# Changes to a minibinder against TsaE

The starting design was a helical minibinder of 68 residues, seated against a mostly helical face of TsaE, a tRNA threonylcarbamoyladenosine biosynthesis protein from Epsilonproteobacteria.

Here is the target sequence: MREFRLQLNNLNPLFEYLDTILKPHSITMLQGDLASGKTTLVREYLKFKNIDENVTSPTFSLYHEYKNGIFHYDIYNKELNEILELGFLELFEQDGIHFVEWGDDRLIKILKSYGFFVVVVTIEPKDDCRVYKVSHE

And here is the starting design: NSPLARREAEQLKLYFGEARREAKTERARRTADLMMLLVEEMNDGELERAYEAFKDIPVASLARELDQ

A model of the two together, with the target as the first chain:
């Protein structure tokens, strides 16, 4: 496990680390309470990669594909049958970098048992920073 | 799980297993395997809703979708 204490406007140490560990068929789970900074993390990652696209929380769409094979999912309150019906398992099999907001322990367990490299980033707001805890295995 | 949910899970796994056997690409076979693993973690309500969603879809139709 790695831990980073960072400001929202300076996430580069986190992203440099993620780029050293992320592989094809990696799934990055973003965990944290509402307003912890999950969507902002994806937006800042795209900036770090010099990808000029707008990142917003989906209102009607449950996922978005950005340039260079970056996928962003929001599965808040989605049950496993809905994940199955929406075709997300097919999307997870595509090569790329996948960011999943609100992934639960069941989904993490399933993806790991199948052989995905699952990275979990937990975001904890503090008074003067955010703590990013990165675990995988 | 209830006895009904256990039967629904078994039917879904058989259904996805048949789609796996009909699939022509390794990616589609992997997706079908993942679908079967997802079923194993579903609660009773999730199993009921998944069963209702797939019960009228022919295996060949699912296999073709997975191969795309």
């Amino acid at each position: 496990m790695r831990e980073f204490r960072l400001q929202l406007n300076n996430l580069n140490p986190l992203f440099e680390y993620l780029d050293t560990i992320l592989k094809p068929h990696s799934i990055t789970m973003l965990q944290g309470d509402l307003a912890s900074g999950k969507t902002t993390l994806v937006r800042e990652y795209l900036k770090f990669k010099n990808i000029d696209e707008n990142v917003t929380s989906p209102t009607f769409s449950l996922y978005h594909e950005y340039k260079n094979g970056i996928f962003h999912y929001d599965i808040y309150n989605k049950e496993l049958n809905e994940i199955l019906e929406l075709g997300f398992l097919e999307l997870f099999e595509q090569d790329g970098i996948h960011f999943v907001e609100w992934g639960d322990d069941r989904l993490i367990k399933i993806l790991k048992s199948y052989g995905f490299f699952v990275v979990v980033v937990t975001i904890e707001p503090k008074d003067d920073c955010r703590v990013y805890k990165v675990s995988h295995e | 799980n209830s006895p009904l949910a256990r039967r629904e899970a078994e039917q879904l796994k058989l259904y996805f297993g048949e789609a796996r056997r009909e699939a022509k690409t390794e990616r589609a076979r992997r997706t079908a395997d993942l679908m079967m693993l997802l079923v194993e973690e579903m609660n009773d309500g999730e199993l009921e809703r998944a069963y209702e969603a797939f019960k009228d879809i022919p295996v060949a139709s699912l296999a073709r979708e997975l191969d795309q």

The binder's second helix laid Leu34, Met35, Leu37 and Leu38 across a hydrophobic patch that included the target's Leu80, Leu84, Leu89, Ile110 and Tyr114. The following loop and third helix met the target between Glu79 and Glu85, while the fourth helix lay by its Glu90.

Nothing was measured in a lab: every structure and outcome came from a prediction model. Each step changed the parent, meaning the best design so far, and was judged against it.

Step 1. L37F and L66P came together. The binder's Leu37 had rested on target Tyr114, and its Leu66 on target Glu90. Predicted affinity after the pair stood far below that of the parent, and the variant could not be placed reliably. Proline may have disturbed the fourth helix, but this step could not separate the two changes.

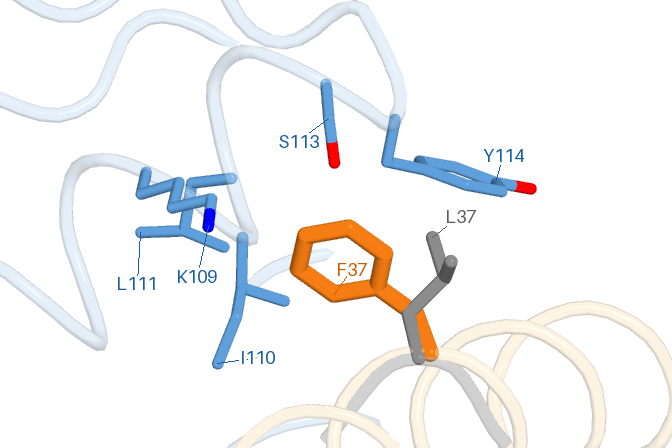
L37F is laid onto the parent's pose, with the old side chain gray, the new one orange, and target residues including Ile110, Ser113 and Tyr114 blue. Here and below, any dashes link polar atoms that lie close in one sampled model; the text counts only contacts that most of the models share.

Step 2. E46A changed a third-helix glutamate that lay against the target's Glu79, Leu80 and Asn81, hydrogen-bonded to the Leu80 backbone and formed a salt bridge with Arg106. With E46A, modelled binding came out much weaker than for the parent. No dependable pose emerged. Alanine can make neither polar interaction, which probably cost more than any relief from the like charge of Glu79.

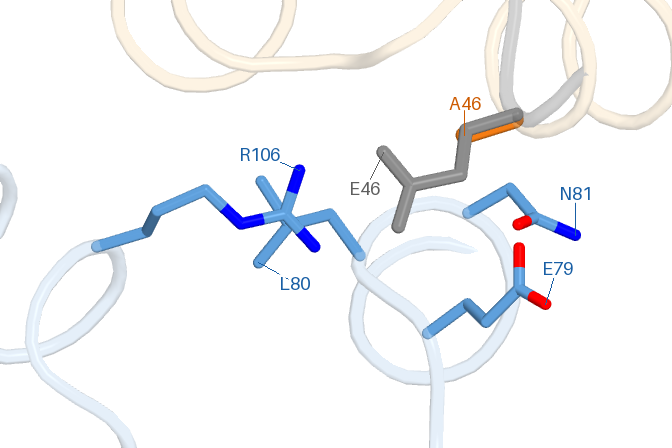
E46A is overlaid on the parent's pose beside target Glu79, Leu80, Asn81 and Arg106.

Step 3. N43D altered a loop asparagine that only grazed the target's Arg106. Against TsaE, this variant was predicted to be a worse binder than the parent. The aspartate also just brushed Arg106, while the binder's Asp33 and Leu34 lost touch with target Tyr114 and Leu111, respectively. The local contacts offered no clear explanation.

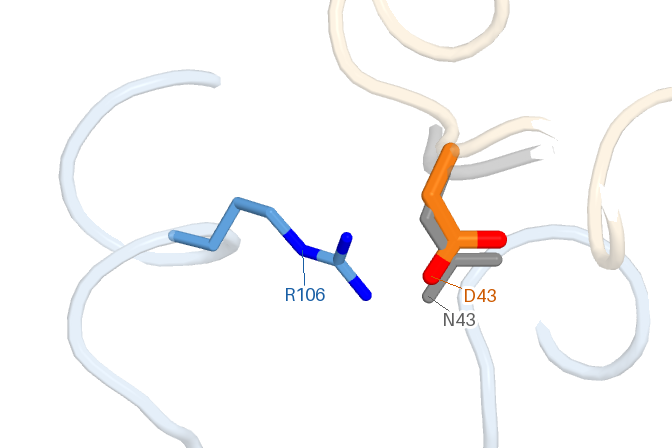
N43D appears with the target's Arg106.

Step 4. M35V was paired with E46P. The binder's Met35 had covered target Leu84 and Leu89, and its Glu46 had made those polar links to Leu80 and Arg106. Computed affinity after these changes fell far below the parent's, with no trustworthy pose. Both new residues suit helices poorly, and proline also removes the carboxylate, so either could have contributed.

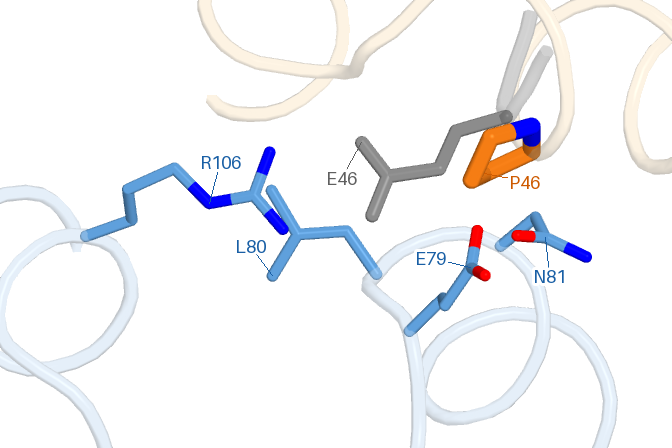
E46P is set on the parent's pose near target Glu79, Leu80, Asn81 and Arg106.

Step 5. E41D shortened a glutamate at the end of the second helix. It had touched the target's Lys109 and Ile110, with a salt bridge to the lysine and a backbone hydrogen bond to Arg106. With E41D, predicted binding came out far weaker than for the parent. The placement was too uncertain to read, though a charge held closer to the backbone may have suited this spot poorly.

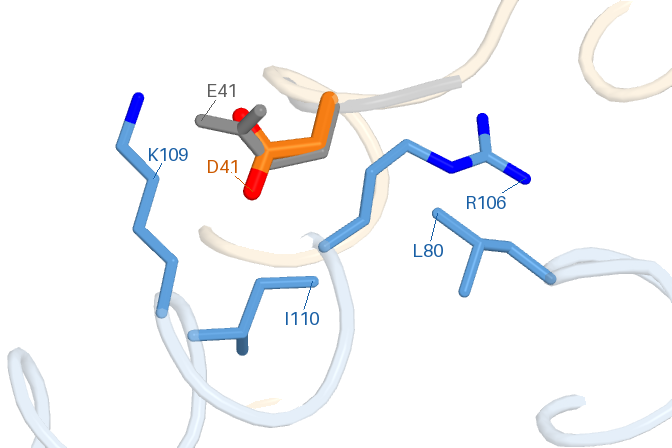
E41D is superimposed on the parent's pose with target Leu80, Arg106, Lys109 and Ile110.

Step 6. M42F replaced the loop methionine that nestled among the target's Leu80, Asn81 and Leu84. For this target, the variant was modelled as a much worse binder than the parent, and its position was unreliable. Phenylalanine is hydrophobic too, but its rigid ring perhaps could not fit where a flexible chain had.

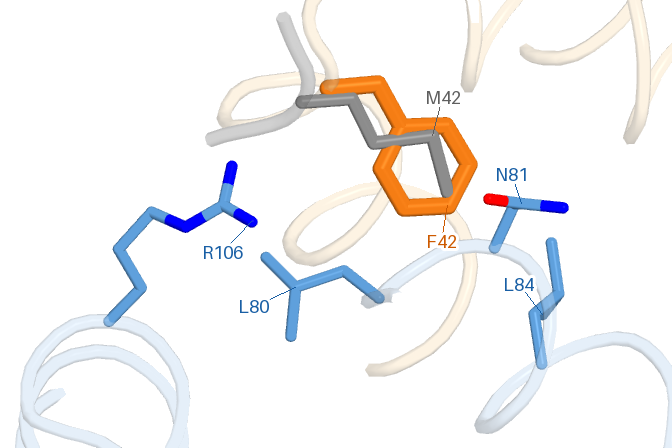
M42F is shown among target Leu80, Asn81, Leu84 and Arg106.

Step 7. M42Q exchanged the same methionine, against target Leu80, Asn81 and Leu84, for glutamine. Expected affinity after M42Q stood far below that of the parent, again without a credible pose. Glutamine has similar reach but a polar tip, so together the two variants suggested a need for both flexibility and hydrophobicity.

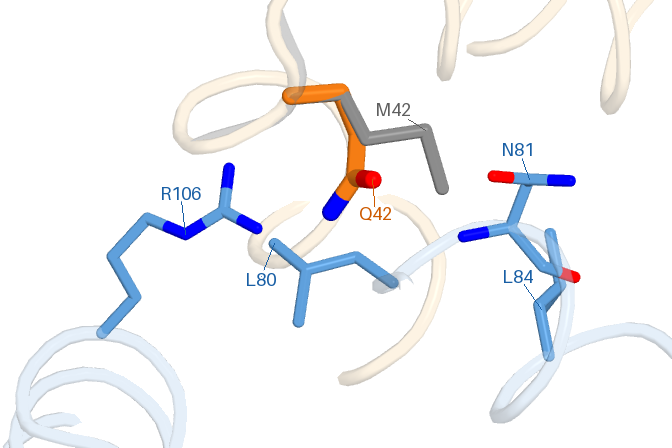
M42Q is laid onto the parent's pose by target Leu80, Asn81, Leu84 and Arg106.

Step 8. E65R reversed the charge of a fourth-helix glutamate that sat close to the target's Glu90. With E65R, computed binding came out stronger than for the parent, until then still the starting design. The arginine formed a salt bridge with Glu90 and a hydrogen bond to the backbone of target Leu84. The binder's Leu38 and Phe54 also reached target Ile83 and Glu85, respectively. Repulsion had probably become attraction, and this variant became the parent.

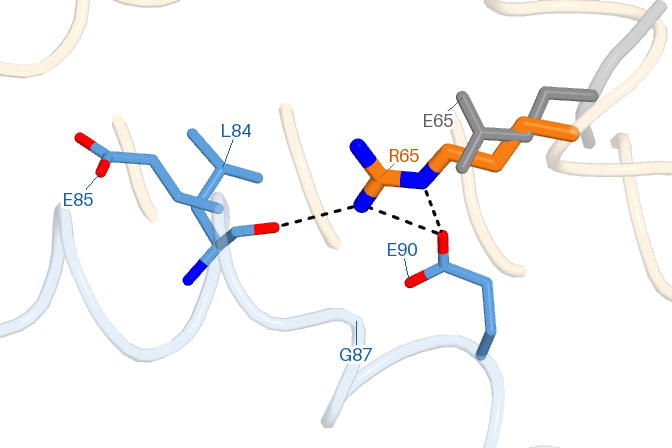
E65R is drawn with target Leu84, Glu85, Gly87 and Glu90.

Step 9. L34V altered a second-helix leucine lodged among the target's Leu89, Leu111, Tyr114 and Phe116. Toward TsaE, the variant was a far worse predicted binder than the parent. Valine kept only Leu89 and Tyr114, and among other shifts the binder's Arg30 lost its backbone hydrogen bond to Tyr114. The shorter side chain seemed unable to fill the pocket.

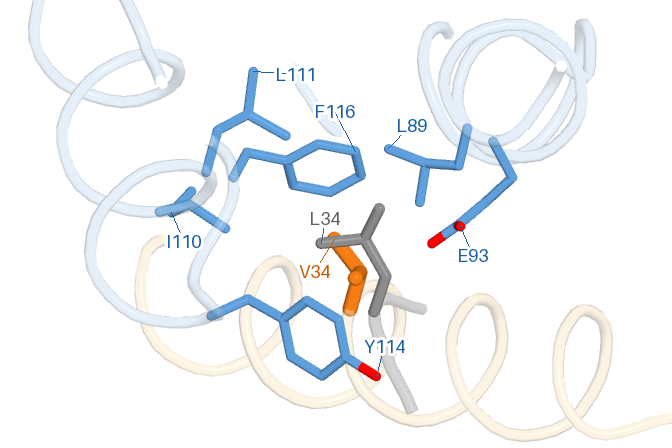
L34V appears amid target residues including Leu89, Leu111, Tyr114 and Phe116.

Step 10. L66K put a positive charge where the binder's leucine had leaned on target Glu90. Modelled affinity after L66K lay far below the parent's. The lysine found no lasting partner, and the neighboring binder residue, Arg65, lost both its salt bridge and its hydrogen bond. Leucine may have held the fourth helix in position, which would also fit the result with proline.

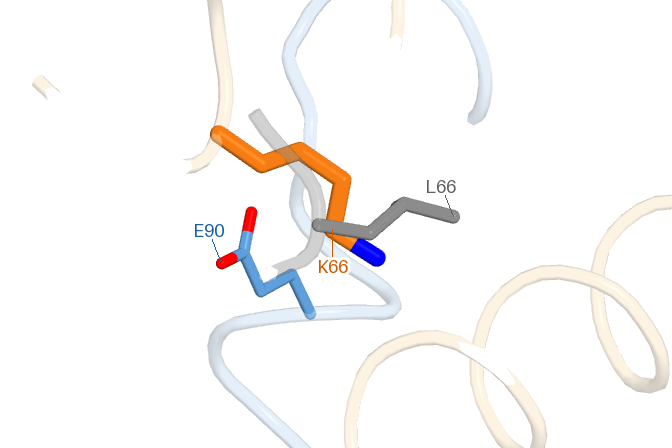
L66K is shown with the target's Glu90.

Step 11. L34P and E46N changed both the leucine in the target's Leu89 and Phe116 pocket and the glutamate linking its Leu80 and Arg106. With this pair, predicted binding came out much weaker than for the parent, and no convincing complex appeared. Proline could have distorted the second helix and asparagine lacks the charge for a salt bridge, but their shares were unknown.

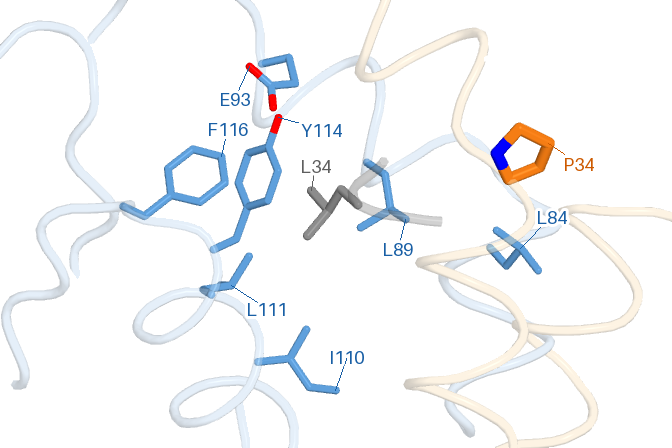
L34P is overlaid on the parent's pose near target Leu89, Leu111, Tyr114 and Phe116.

Step 12. E41N put a neutral amide in place of the glutamate that paired with target Lys109 and contacted Arg106 and Ile110. Against the target, this variant was predicted to be a better binder than the parent, and it was carried forward with E65R. Asparagine gave up the salt bridge but kept the Ile110 contact and the backbone hydrogen bond to Arg106, while the binder's Leu37 now reached Ile110 too. Since the similarly sized aspartate had fared badly, albeit in an earlier parent, neutrality probably mattered for a short side chain here.

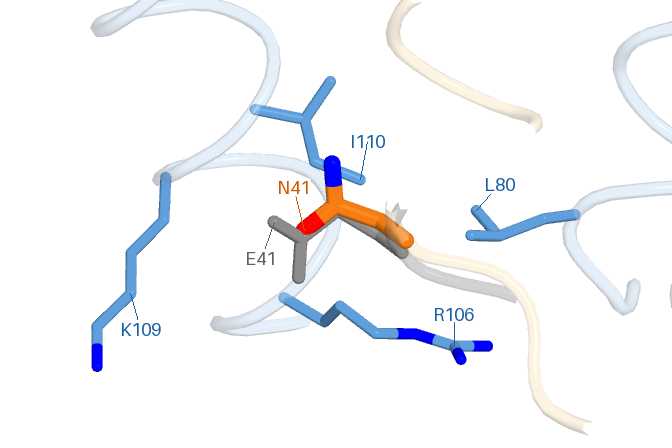
E41N is drawn beside target Leu80, Arg106, Lys109 and Ile110.

Step 13. R65T replaced the arginine that engaged the target's Glu90 and Leu84 backbone. Computed affinity after R65T stood far below that of the parent. Threonine made no consistent contact with the target. This suggested that arginine's own interactions mattered, beyond simply removing the original negative charge.

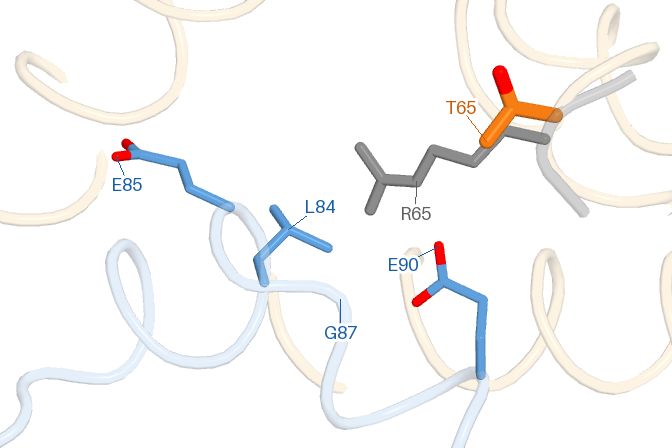
R65T appears with target Leu84, Glu85, Gly87 and Glu90.

Step 14. E46Y brought an aromatic ring to the position where glutamate joined the target's Leu80 backbone and Arg106. With E46Y, expected binding came out far weaker than for the parent, and the pose was left in doubt. A large replacement had now fared like a small one, pointing to the carboxylate as the likely requirement.

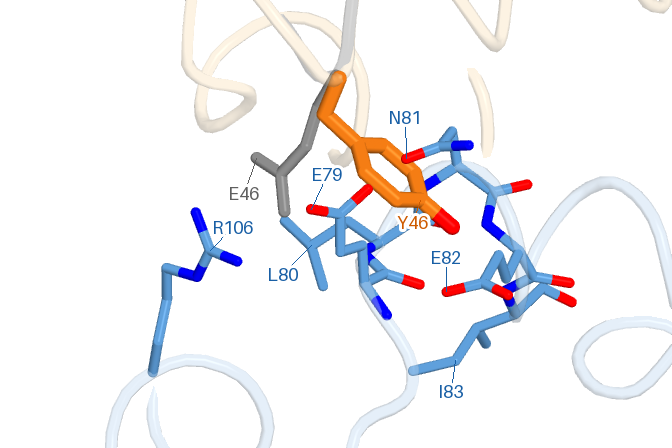
E46Y is set on the parent's pose among target residues including Glu79, Leu80, Asn81 and Arg106.

Step 15. L34E substituted an acid for the leucine surrounded by target Leu89, Leu111, Tyr114 and Phe116. For TsaE, the variant was modelled as a much worse binder than the parent, with no reliable placement. Burying a charge among these side chains would mean shedding its water with little in return, a plausible reason for the loss.

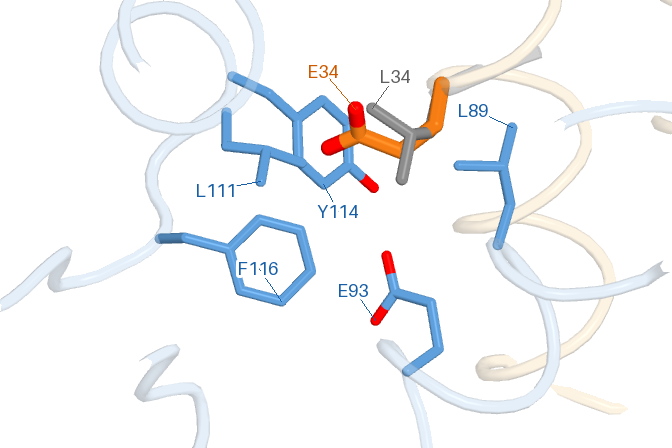
L34E is superimposed on the parent's pose with target Leu89, Glu93, Leu111, Tyr114 and Phe116.

Step 16. L38N came with N41W. The binder's Leu38 had touched target Leu80, Leu84 and Leu89, and its Asn41 had met target Arg106 and Ile110. Predicted affinity after both changes fell far below the parent's, and the model settled on no clear pose. A polar group among leucines, a bulky ring at the helix end, or both may have been responsible.

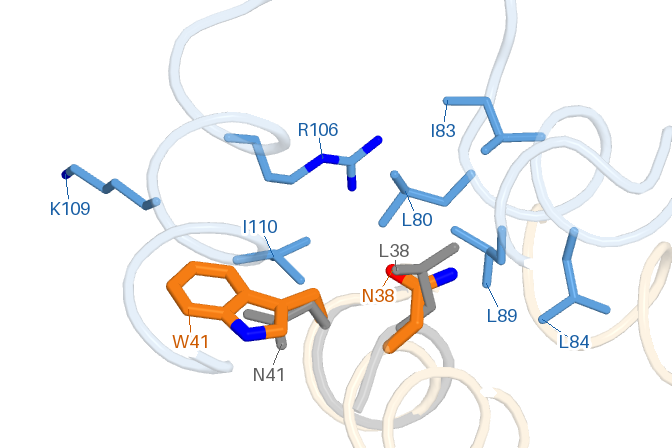
L38N and N41W are laid onto the parent's pose near target Leu80, Leu84, Leu89, Arg106 and Ile110.

Step 17. Y15K changed a first-helix tyrosine that had no regular contact with the target. With Y15K, computed binding came out about equal to the parent's. Lysine likewise stayed clear of the target, which probably explained the tolerance. The parent was kept, with its tyrosine.

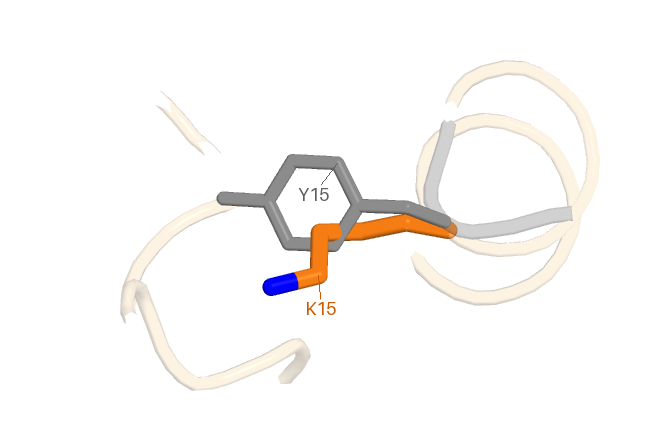
Y15K is shown with no target residue near enough to draw.

Step 18. L37F and L38V altered neighbors on the second helix. The binder's Leu37 had lain on target Ile110 and Tyr114, and its Leu38 on target Leu80, Leu84 and Leu89. Against TsaE, this variant was a better predicted binder than the parent, and took its place. Phenylalanine kept both contacts and added target Ser113, while valine let go of Leu84. The binder's Leu34 also traded target Leu111 for Glu93. The larger and smaller residues may have fitted well together, though neither could be credited alone. The result also made L66P the likelier culprit in step 1.

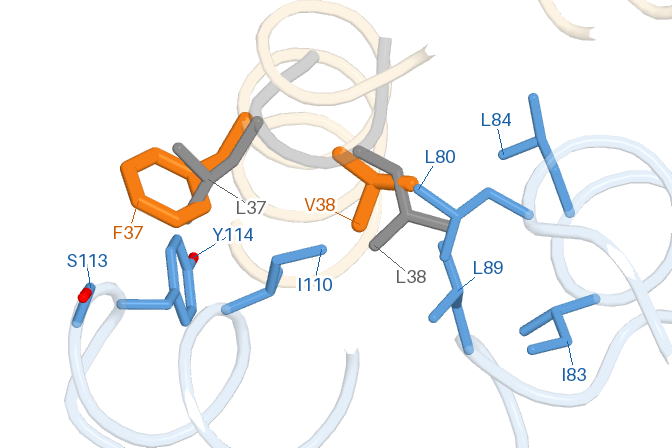
L37F and L38V appear with target residues including Leu80, Leu84, Leu89, Ile110, Ser113 and Tyr114.

Step 19. A50F enlarged a third-helix alanine that lightly brushed the target's Asn81, Leu84 and Glu85. Modelled affinity after A50F stood far below that of the parent. The new ring touched Leu84, as did the binder's Val38, but its Phe16 and Phe54 both lost that contact, and Phe54 also left Glu85. The added bulk apparently displaced existing packing.

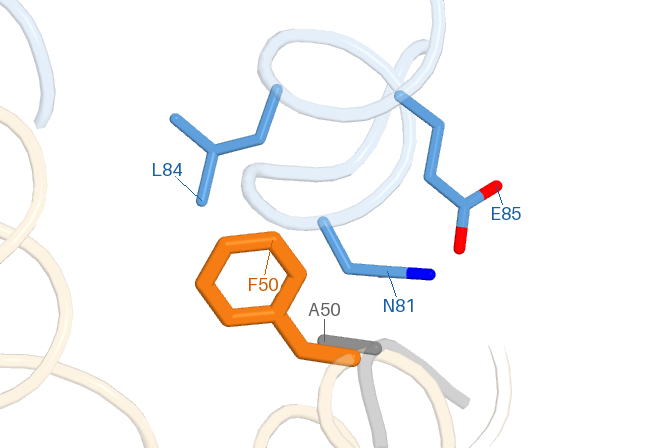
A50F is drawn beside target Asn81, Leu84 and Glu85.

The best design overall was therefore the one from step 18, carrying L37F, L38V, E41N and E65R, and it was predicted to bind far better than the start.

Here is its sequence: NSPLARREAEQLKLYFGEARREAKTERARRTADLMMFVVENMNDGELERAYEAFKDIPVASLARRLDQ

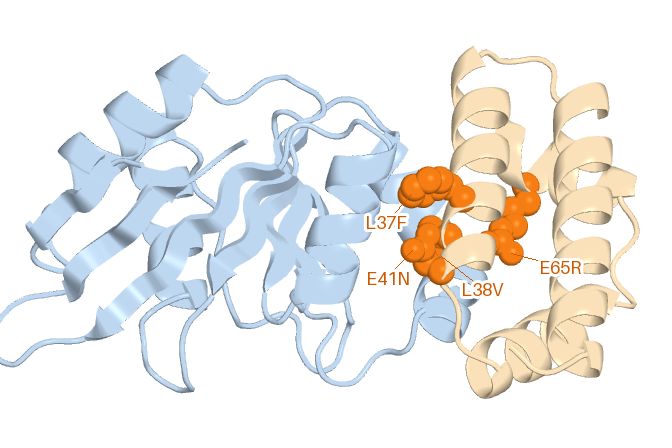
The whole final complex shows the target in pale blue and the binder in pale orange, with side chains that differ from the start as orange spheres.

So what did this target want from a binder? The predictions favored a closely fitted hydrophobic center, with the binder's Leu34 against target Leu89, Tyr114 and Phe116, and its flexible Met42 against target Leu80, Asn81 and Leu84. They favored the binder's Phe37 and Val38 as a pair, and a small residue at position 50 that left room for its Phe16 and Phe54 to reach target Leu84.

Around that center, they favored specific polar partners: binder Glu46 for the target's Arg106 and Leu80 backbone, and binder Arg65 for the target's Glu90 and Leu84 backbone. Leucine was preferred next to that arginine at 66, and neutral asparagine at 41.

On the binder, the predictions argued against shortening or charging Leu34, placing aspartate at 41 or 43, making position 42 aromatic or polar, adding a ring at 50, or giving up Glu46, Arg65 or Leu66. Prolines in the helices also looked unwise, although each was tried only alongside another change.